The starting design is a nanobody that sits with all three CDRs against a largely helical patch of an ANTAR domain-containing protein from Streptomyces.

Target: MSESEPERILHLQEEVDQLKEAIASHAVVDQAIGMVVALGRVSPDEGWAVLKEVSQHTNIKLRNVADLILVWGRSGDMPPEIRAELADALERYGPTQIPGAPPAG

Starting nanobody: QVQLQESGGGLEQAGDSLRLSCAASGLTSSLYYMGWFRQAPGKEREFVAYIFWFSGSTYYTNSVKGRFTISRDNAKNTVYLQMNSLKPEDTAVYYCARVSLNDDPLTEEGYDYWGQGTQVTVSS

The two are predicted to dock like this:
């Protein structure tokens, strides 16, 4: 006996809800990259690398690092150990990519 | 050691409200999420809501958004789940749990401490 039409609709609605949640989660990381690009004056690829480095050095999952950065953007609050790692990563990746700055070479 | 104790479950009518509490002890920092999960009979345990203890930021599964509110009381080390507009589909054992920032608060596999659960039953 195959699944009825109403049961198929419910399963598809659950799948759509799960996909929407996944898209929202990826958006958090993208928004955090944007914050790092603006504050660190780095490229988006470098912003990604900064988040990844902070995640690796703190053993905090990338998505949770992104969430911390978004909280910081709203409130100015960030745990000091995370702020230190962010500052260290930004020293290594930027700000030499700022438009209008003298070229390194 | 971390210990979590849920309370506040009971039998309610559809449309009613109920508030669950989760008293936590043994927590040494604010860098964790507290979550609520629920398990209906014969189903897998599912995520309901979490709160980031450091900031108070919250997240909800779609089926409870607008009806349930997770909150915290720092002085009492207690997390609450305010459940409004209850539906029979909300019938489940509700679990309080904690996850550190090295894991995903949306999945149960990362949660390292769990309470014993409290039963919520909603009749139509």
């Amino acid at each position: 006996m195959s699944e009825s039409e109403p049961e198929r609709i419910l399963h598809l609605q659950e799948e759509v809800d799960q996909l929407k949640e996944a898209i929202a989660s990826h958006a958090v990381v993208d928004q955090a990259i944007g914050m790092v690009v603006a504050l660190g004056r780095v490229s988006p690829d470098e912003g990604w690398a900064v988040l990844k480095e902070v995640s690796q050095h703190t053993n905090i999952k990338l998505r949770n690092v992104a969430d911390l950065i978004l909280v910081w953007g709203r409130s100015g609050d960030m745990p000091p150990e995370i702020r230190a790692e962010l500052a260290d990563a930004l020293e290594r990746y930027g700000p030499t990519q700022i438009p209008g700055a003298p070229p390194a070479g | 050691q971390v210990q979590l104790q849920e309370s506040g479950g009971g039998l309610e009518q559809a449309g009613d409200s109920l508030r669950l509490s989760c008293a936590a002890s043994g927590l040494t920092s604010s860098l964790y999420y507290m979550g609520w999960f629920r398990q209906a009979p014969g189903k897998e345990r599912e995520f309901v809501a979490y709160i980031f203890w450091f900031s108070g930021s919250t997240y909800y599964t779609n089926s409870v958004k607008g009806r349930f509110t997770i909150s915290r009381d720092n002085a009492k080390n207690t997390v609450y789940l305010q459940m409004n507009s209850l539906k029979p589909e909300d019938t489940a054992v509700y679990y309080c749990a904690r996850v550190s920032l090295n894991d995903d608060p949306l999945t149960e596999e990362g949660y390292d401490y769990w309470g014993q659960g409290t039963q919520v039953t909603v009749s139509s």

Every structure and binding outcome here comes from computation rather than experiment. Numbering runs sequentially along each chain, with no antibody scheme.

In CDR1, L31 rests on target P79, and Y33 hydrogen-bonds to target N64 and D67. CDR2 lays F52, F54 and S55 across target L68, V71 and the D77–P79 loop, while CDR3 follows the target's N59–K61 loop. Each mutant is made from the best design so far, the incumbent.

The model estimates that F52W diminishes binding. Binder F52 lies against target L68, and with tryptophan there the complex cannot be placed reliably. The double ring may be too bulky for this spot on the helix.

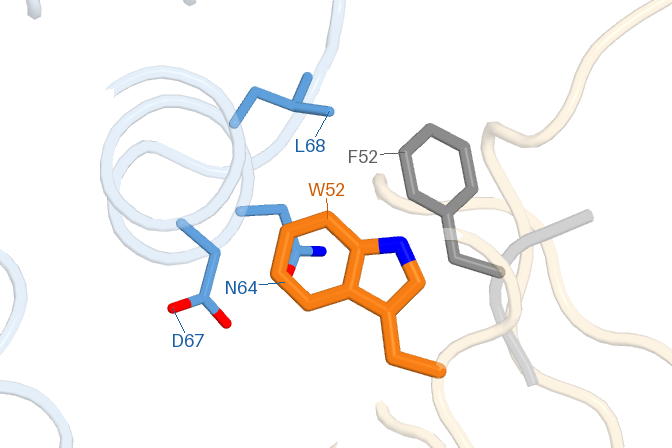
F52W near target N64, D67 and L68, with the old side chain gray, the new one orange and target residues blue. Here and below, any dashes link polar atoms that lie close in one sampled model; some don't hold up in repeat predictions, and the text doesn't count them.

Y33T yields a binder predicted to grip less firmly than the incumbent. No dependable pose emerges. Threonine keeps a hydroxyl, but is probably too short to replace tyrosine's hydrogen bonds to target N64 and D67.

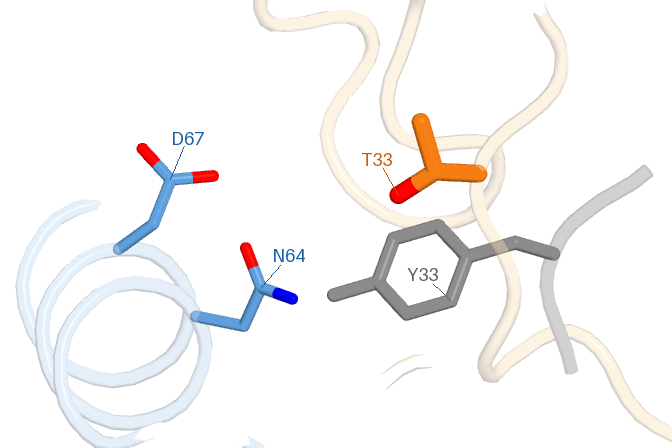
Y33T beside target N64 and D67.

Under N102H, computed affinity moves upward. This CDR3 position packs against target N59 before and after, and binder P105 gains a contact with target R63. The flat imidazole may offer a broader surface or settle the loop. H102 is carried forward.

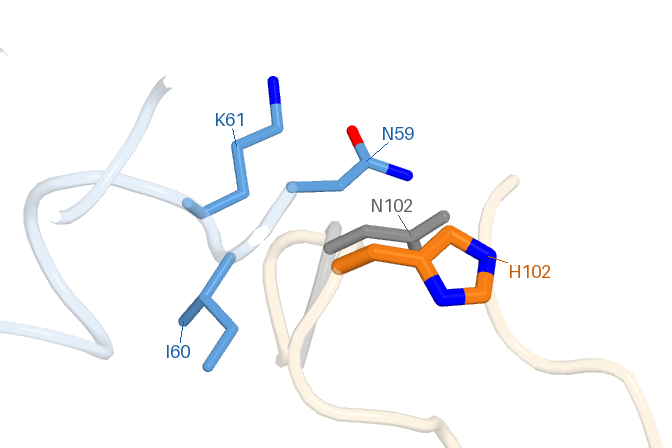
N102H beside target N59, I60 and K61.

The mutant combining L31S, F52Y, S57M and S100K is predicted to be a far weaker binder, with no convincing pose. It shortens the side chain on target P79, adds a hydroxyl near target L68 and V71, removes the serine bonded to target R74, and puts a charge near target N64. Any of these could be responsible.

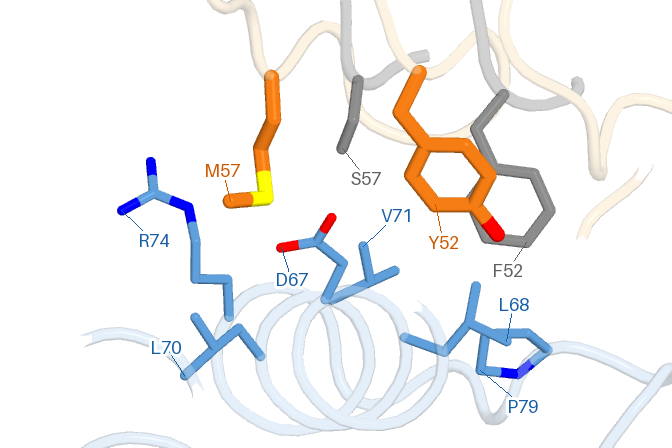
F52Y and S57M among target D67, L68, V71 and R74.

For S55G, the modelled effect on binding is strongly favorable. Serine leans on target V71, whereas glycine only grazes target V71 and R74. Nearby, binder S57 switches its hydrogen bond from target R74 to D67, binder F52 gains contact with that same D67, and binder Y59 reaches target A24. Glycine's small size and backbone freedom plausibly let CDR2 seat better. G55 joins the incumbent.

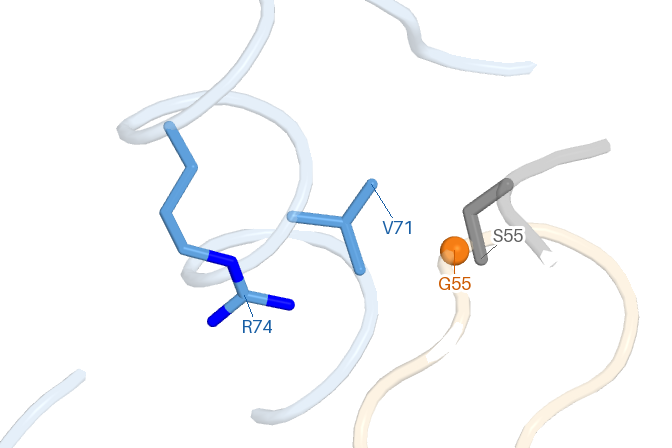
S55G beside target V71 and R74.

Given P105T, the mutant is expected to fall short of the incumbent. Proline packs against target R63, which threonine only brushes. Binder H102 loses its packing on target N59, and binder D104 its salt bridge to target R63, though framework T61 gains a hydrogen bond to target E21. Proline's rigidity may be holding CDR3 in shape.

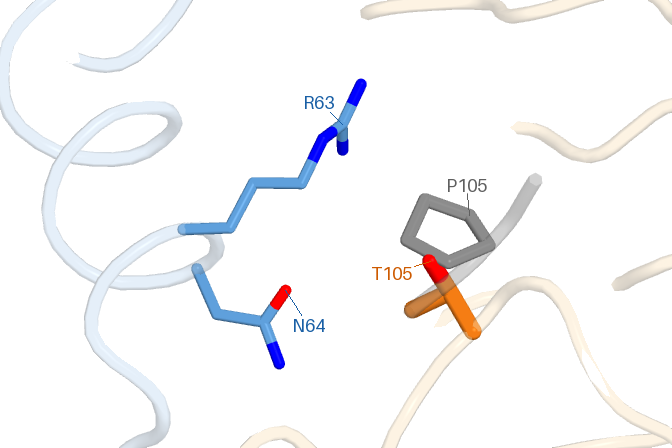
P105T beside target R63 and N64.

The model estimates that Y50L, F54Y, S100D and L101P together sharply diminish binding, and the pose becomes uncertain. Binder L101 touches target I60, N64 and L68 and pairs backbones with target K61, an arrangement proline could distort. Binder Y50 also gives up the hydroxyl bonded to target R63, while F54 acquires one in a mostly nonpolar patch. The effects cannot be separated.

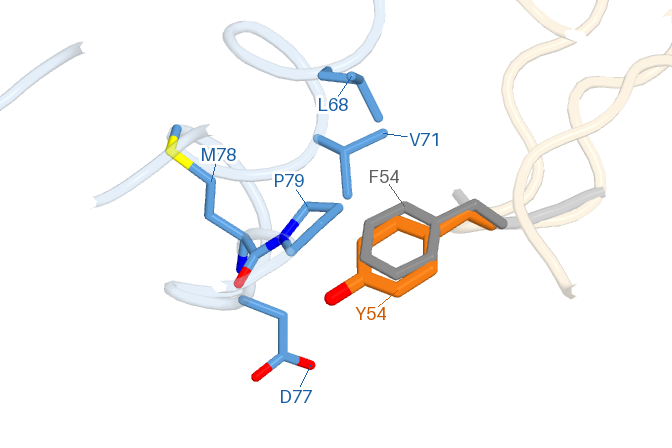
F54Y against target L68, V71, D77, M78 and P79.

L31V yields a binder predicted to hold the target far less firmly. Valine still touches target P79, so the local contact doesn't explain the drop. Binder S57, Y59 and P105 lose contacts with target D67, A24 and R63, respectively, suggesting that the shorter, beta-branched side chain shifts how the nanobody sits.

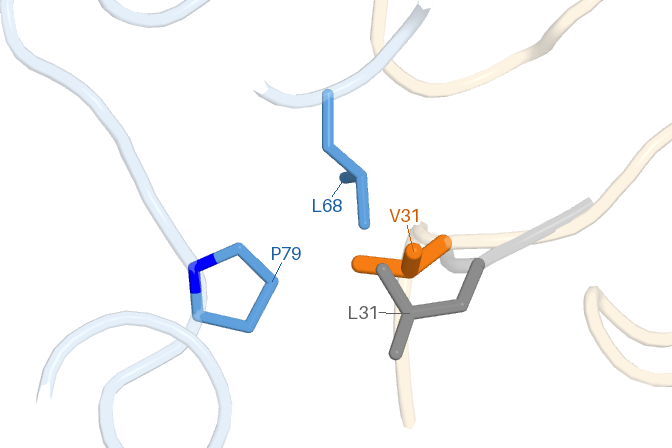
L31V near target L68 and P79.

Under Y50K, L101F, P105L and L106Q, computed affinity falls steeply, and no trustworthy pose remains. Lysine would bring like charge toward target R63, while the CDR3 mutations replace residues packed against target I60, R63 and E21. None is tested alone.

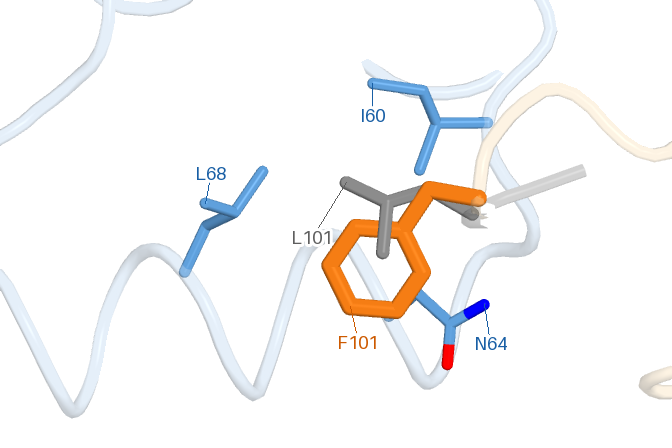
L101F overlaid on the incumbent's pose, with target I60, N64 and L68.

The Y33V mutant is modelled as a far weaker binder than the incumbent. Valine's side chain cannot hydrogen-bond to target N64 or D67 and makes no consistent contact. CDR2 also rearranges, gaining contacts with target N64 and R74 but losing others with R63, V71 and A24. As with threonine, lost reach is a likely cause.

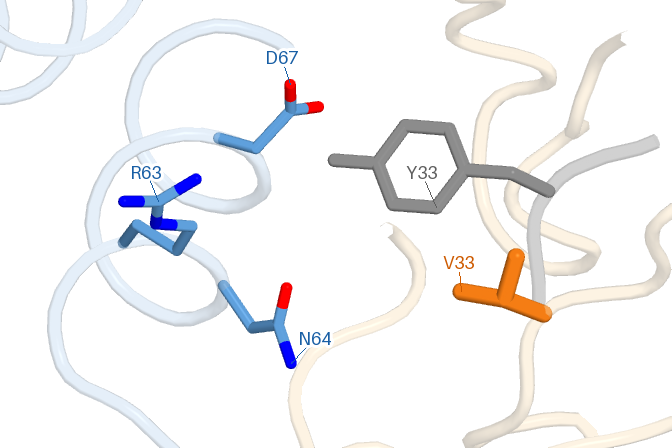
Y33V near target R63, N64 and D67.

For S57N, the predicted effect is essentially null. Asparagine keeps serine's hydrogen bond to target D67 and adds one to target R74. An extra bond may only repay the cost of stripping water from its partners. The incumbent keeps S57.

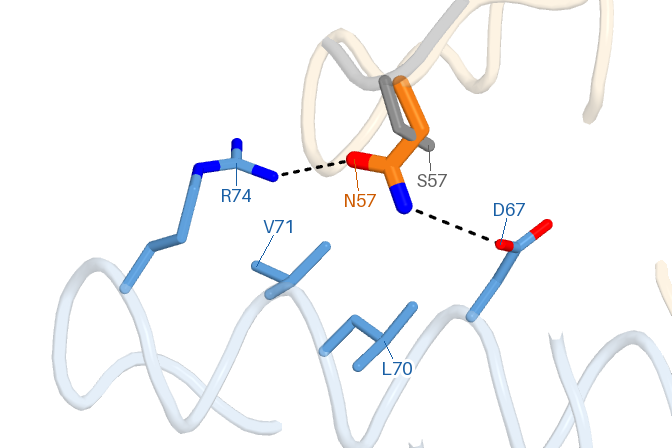
S57N among target D67, L70, V71 and R74.

Given L31K, Y33R, F52W and G55N, binding is expected to fall far short of the incumbent's, and the model finds no settled pose. F52W has already hurt alone. The other mutations replace the leucine on target P79, the tyrosine bonded to target N64 and D67, and the helpful glycine, so several penalties may be adding up.

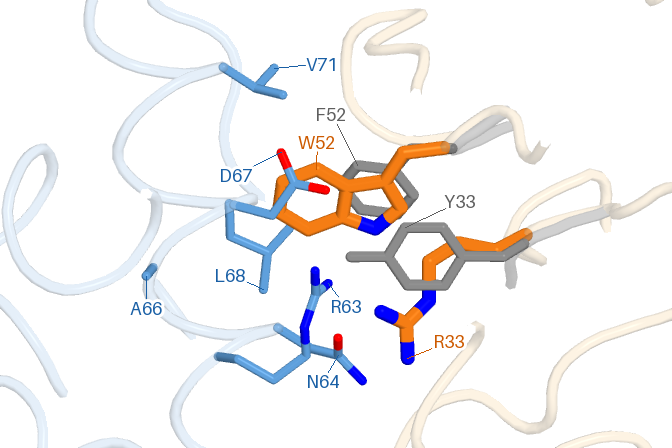
F52W and Y33R overlaid on the incumbent's pose, with target R63, N64, D67, L68 and V71.

The model estimates that L101Y greatly weakens binding, leaving no reliable pose. Here position 101 changes alone. Leucine fits among target I60, N64 and L68, and a longer, rigid, polar-tipped ring may not fit without disrupting the backbone bond to target K61.

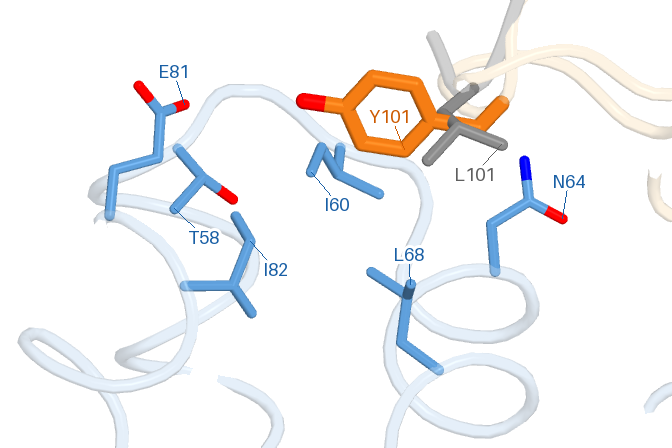
L101Y overlaid on the incumbent's pose, with target T58, I60, N64, L68, E81 and I82.

Combining Y50I, S100L, L101R and H102Y yields a much looser predicted grip and an unresolved pose. Arginine in leucine's largely nonpolar site is a reasonable suspect. However, the mutant also replaces the histidine that hydrogen-bonds to the backbone of target N59, so the cause stays open.

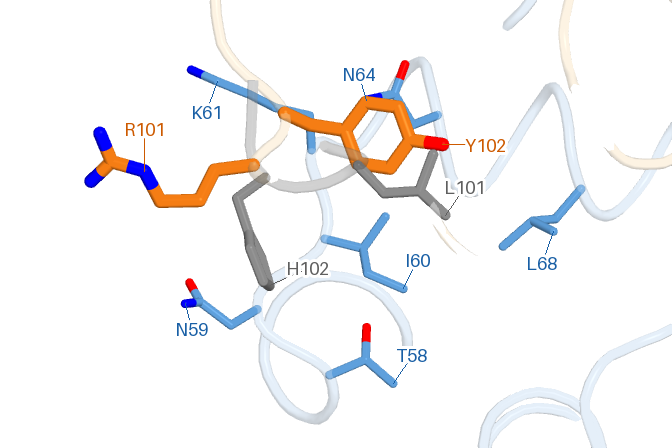
H102Y and L101R overlaid on the incumbent's pose, with target T58–K61, N64 and L68.

Under Y50V, S57N, S100G and D103N, computed affinity rises, and all four are carried forward. Binder V50 has no steady contact, so tyrosine's bond to target R63 is dispensable in this setting. Binder N57 bridges target D67 and R74, and binder Y59 leaves target A24 to pack against and hydrogen-bond with D67. In CDR3, G100 still only skims target N64 and N103 keeps the backbone bond to it, while L101 loses its packing on target N64 and L68. S57N alone was about neutral, so the gain presumably needs at least one of the other mutations.

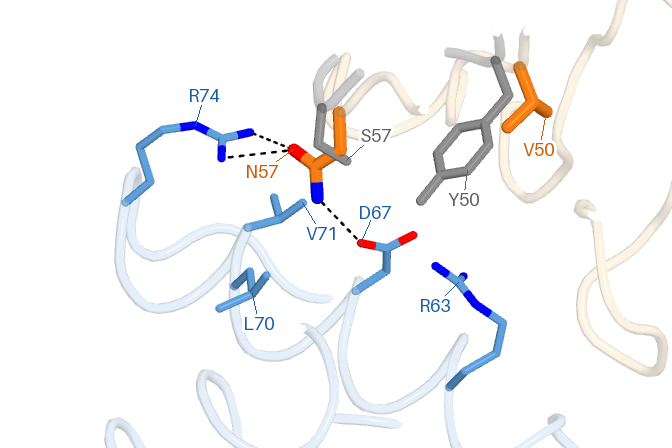
S57N and Y50V with target R63, D67, L70, V71 and R74.

The mutant carrying G55T, Y59L, D104A and L106V is predicted to bind far more weakly than the new incumbent, with no clear pose. Binder G55 now makes a backbone hydrogen bond to target R74, which threonine could disturb, and leucine cannot reproduce binder Y59's bond to target D67. Binder L106 makes only glancing contacts. Any relief from removing D104's like charge near target E21 is evidently outweighed.

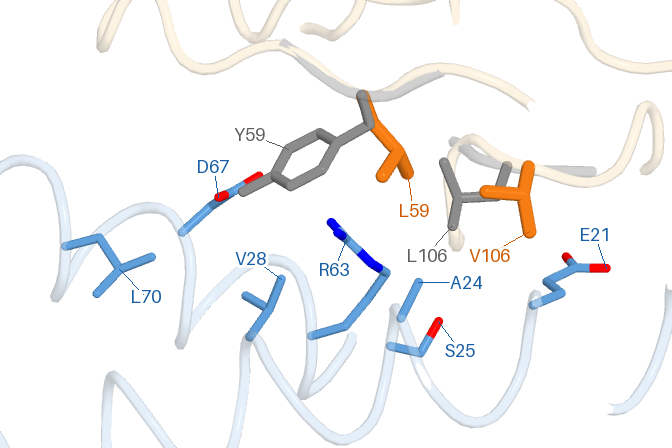
Y59L and L106V overlaid on the incumbent's pose, with target E21, S25, V28, R63 and D67.

For Y33T on this incumbent, the modelled effect is strongly unfavorable. The tyrosine now hydrogen-bonds to target R63, N64 and D67 and packs against the latter two. Threonine again gives no dependable pose, consistent with a need for the long aromatic side chain.

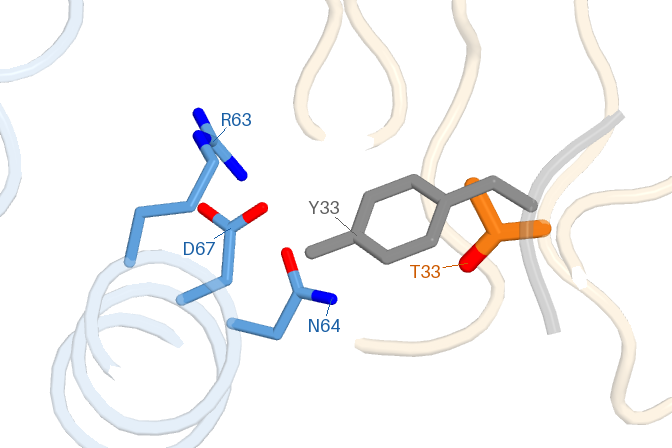
Y33T overlaid on the incumbent's pose, with target R63, N64 and D67.

The best design overall carries Y50V, S55G, S57N, S100G, N102H and D103N. It is predicted to bind far better than the start, and its interface is modelled with confidence.

Final nanobody: QVQLQESGGGLEQAGDSLRLSCAASGLTSSLYYMGWFRQAPGKEREFVAVIFWFGGNTYYTNSVKGRFTISRDNAKNTVYLQMNSLKPEDTAVYYCARVGLHNDPLTEEGYDYWGQGTQVTVSS

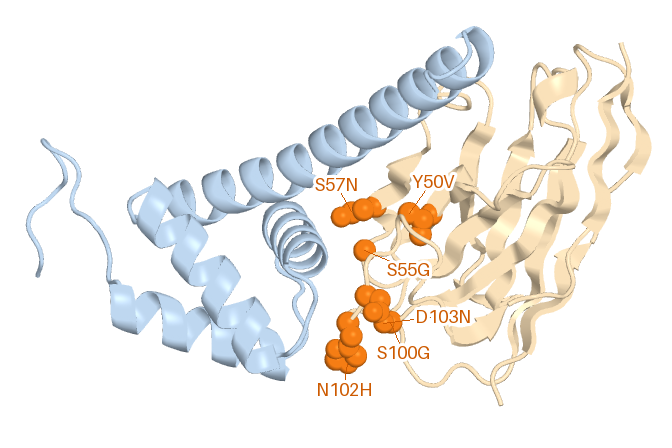
The final complex, with the target pale blue, the binder pale orange and side chains that differ from the start as orange spheres.

Against this target, the predictions favor a binder that meets the helix's polar R63, N64, D67 and R74 with hydrogen bonds, supplied here by Y33, N57 and Y59. Of these, tyrosine at 33 has the firmest support. The target's nonpolar L68, V71 and P79 are covered by binder L31, F52 and F54, although F54, like Y59, is never mutated alone. Glycine is preferred at binder position 55. In CDR3, the predictions favor L101 on target I60 with its backbone paired to target K61, H102 on target N59, and P105 on target R63.

They argue against shortening binder residues 31 or 33, putting larger aromatics at 52 or 101, and swapping the proline at 105 for threonine. They also caution against judging a mutation by its own contacts, since S57N alone adds a hydrogen bond for no clear gain, while S55G removes a side chain and greatly improves predicted binding.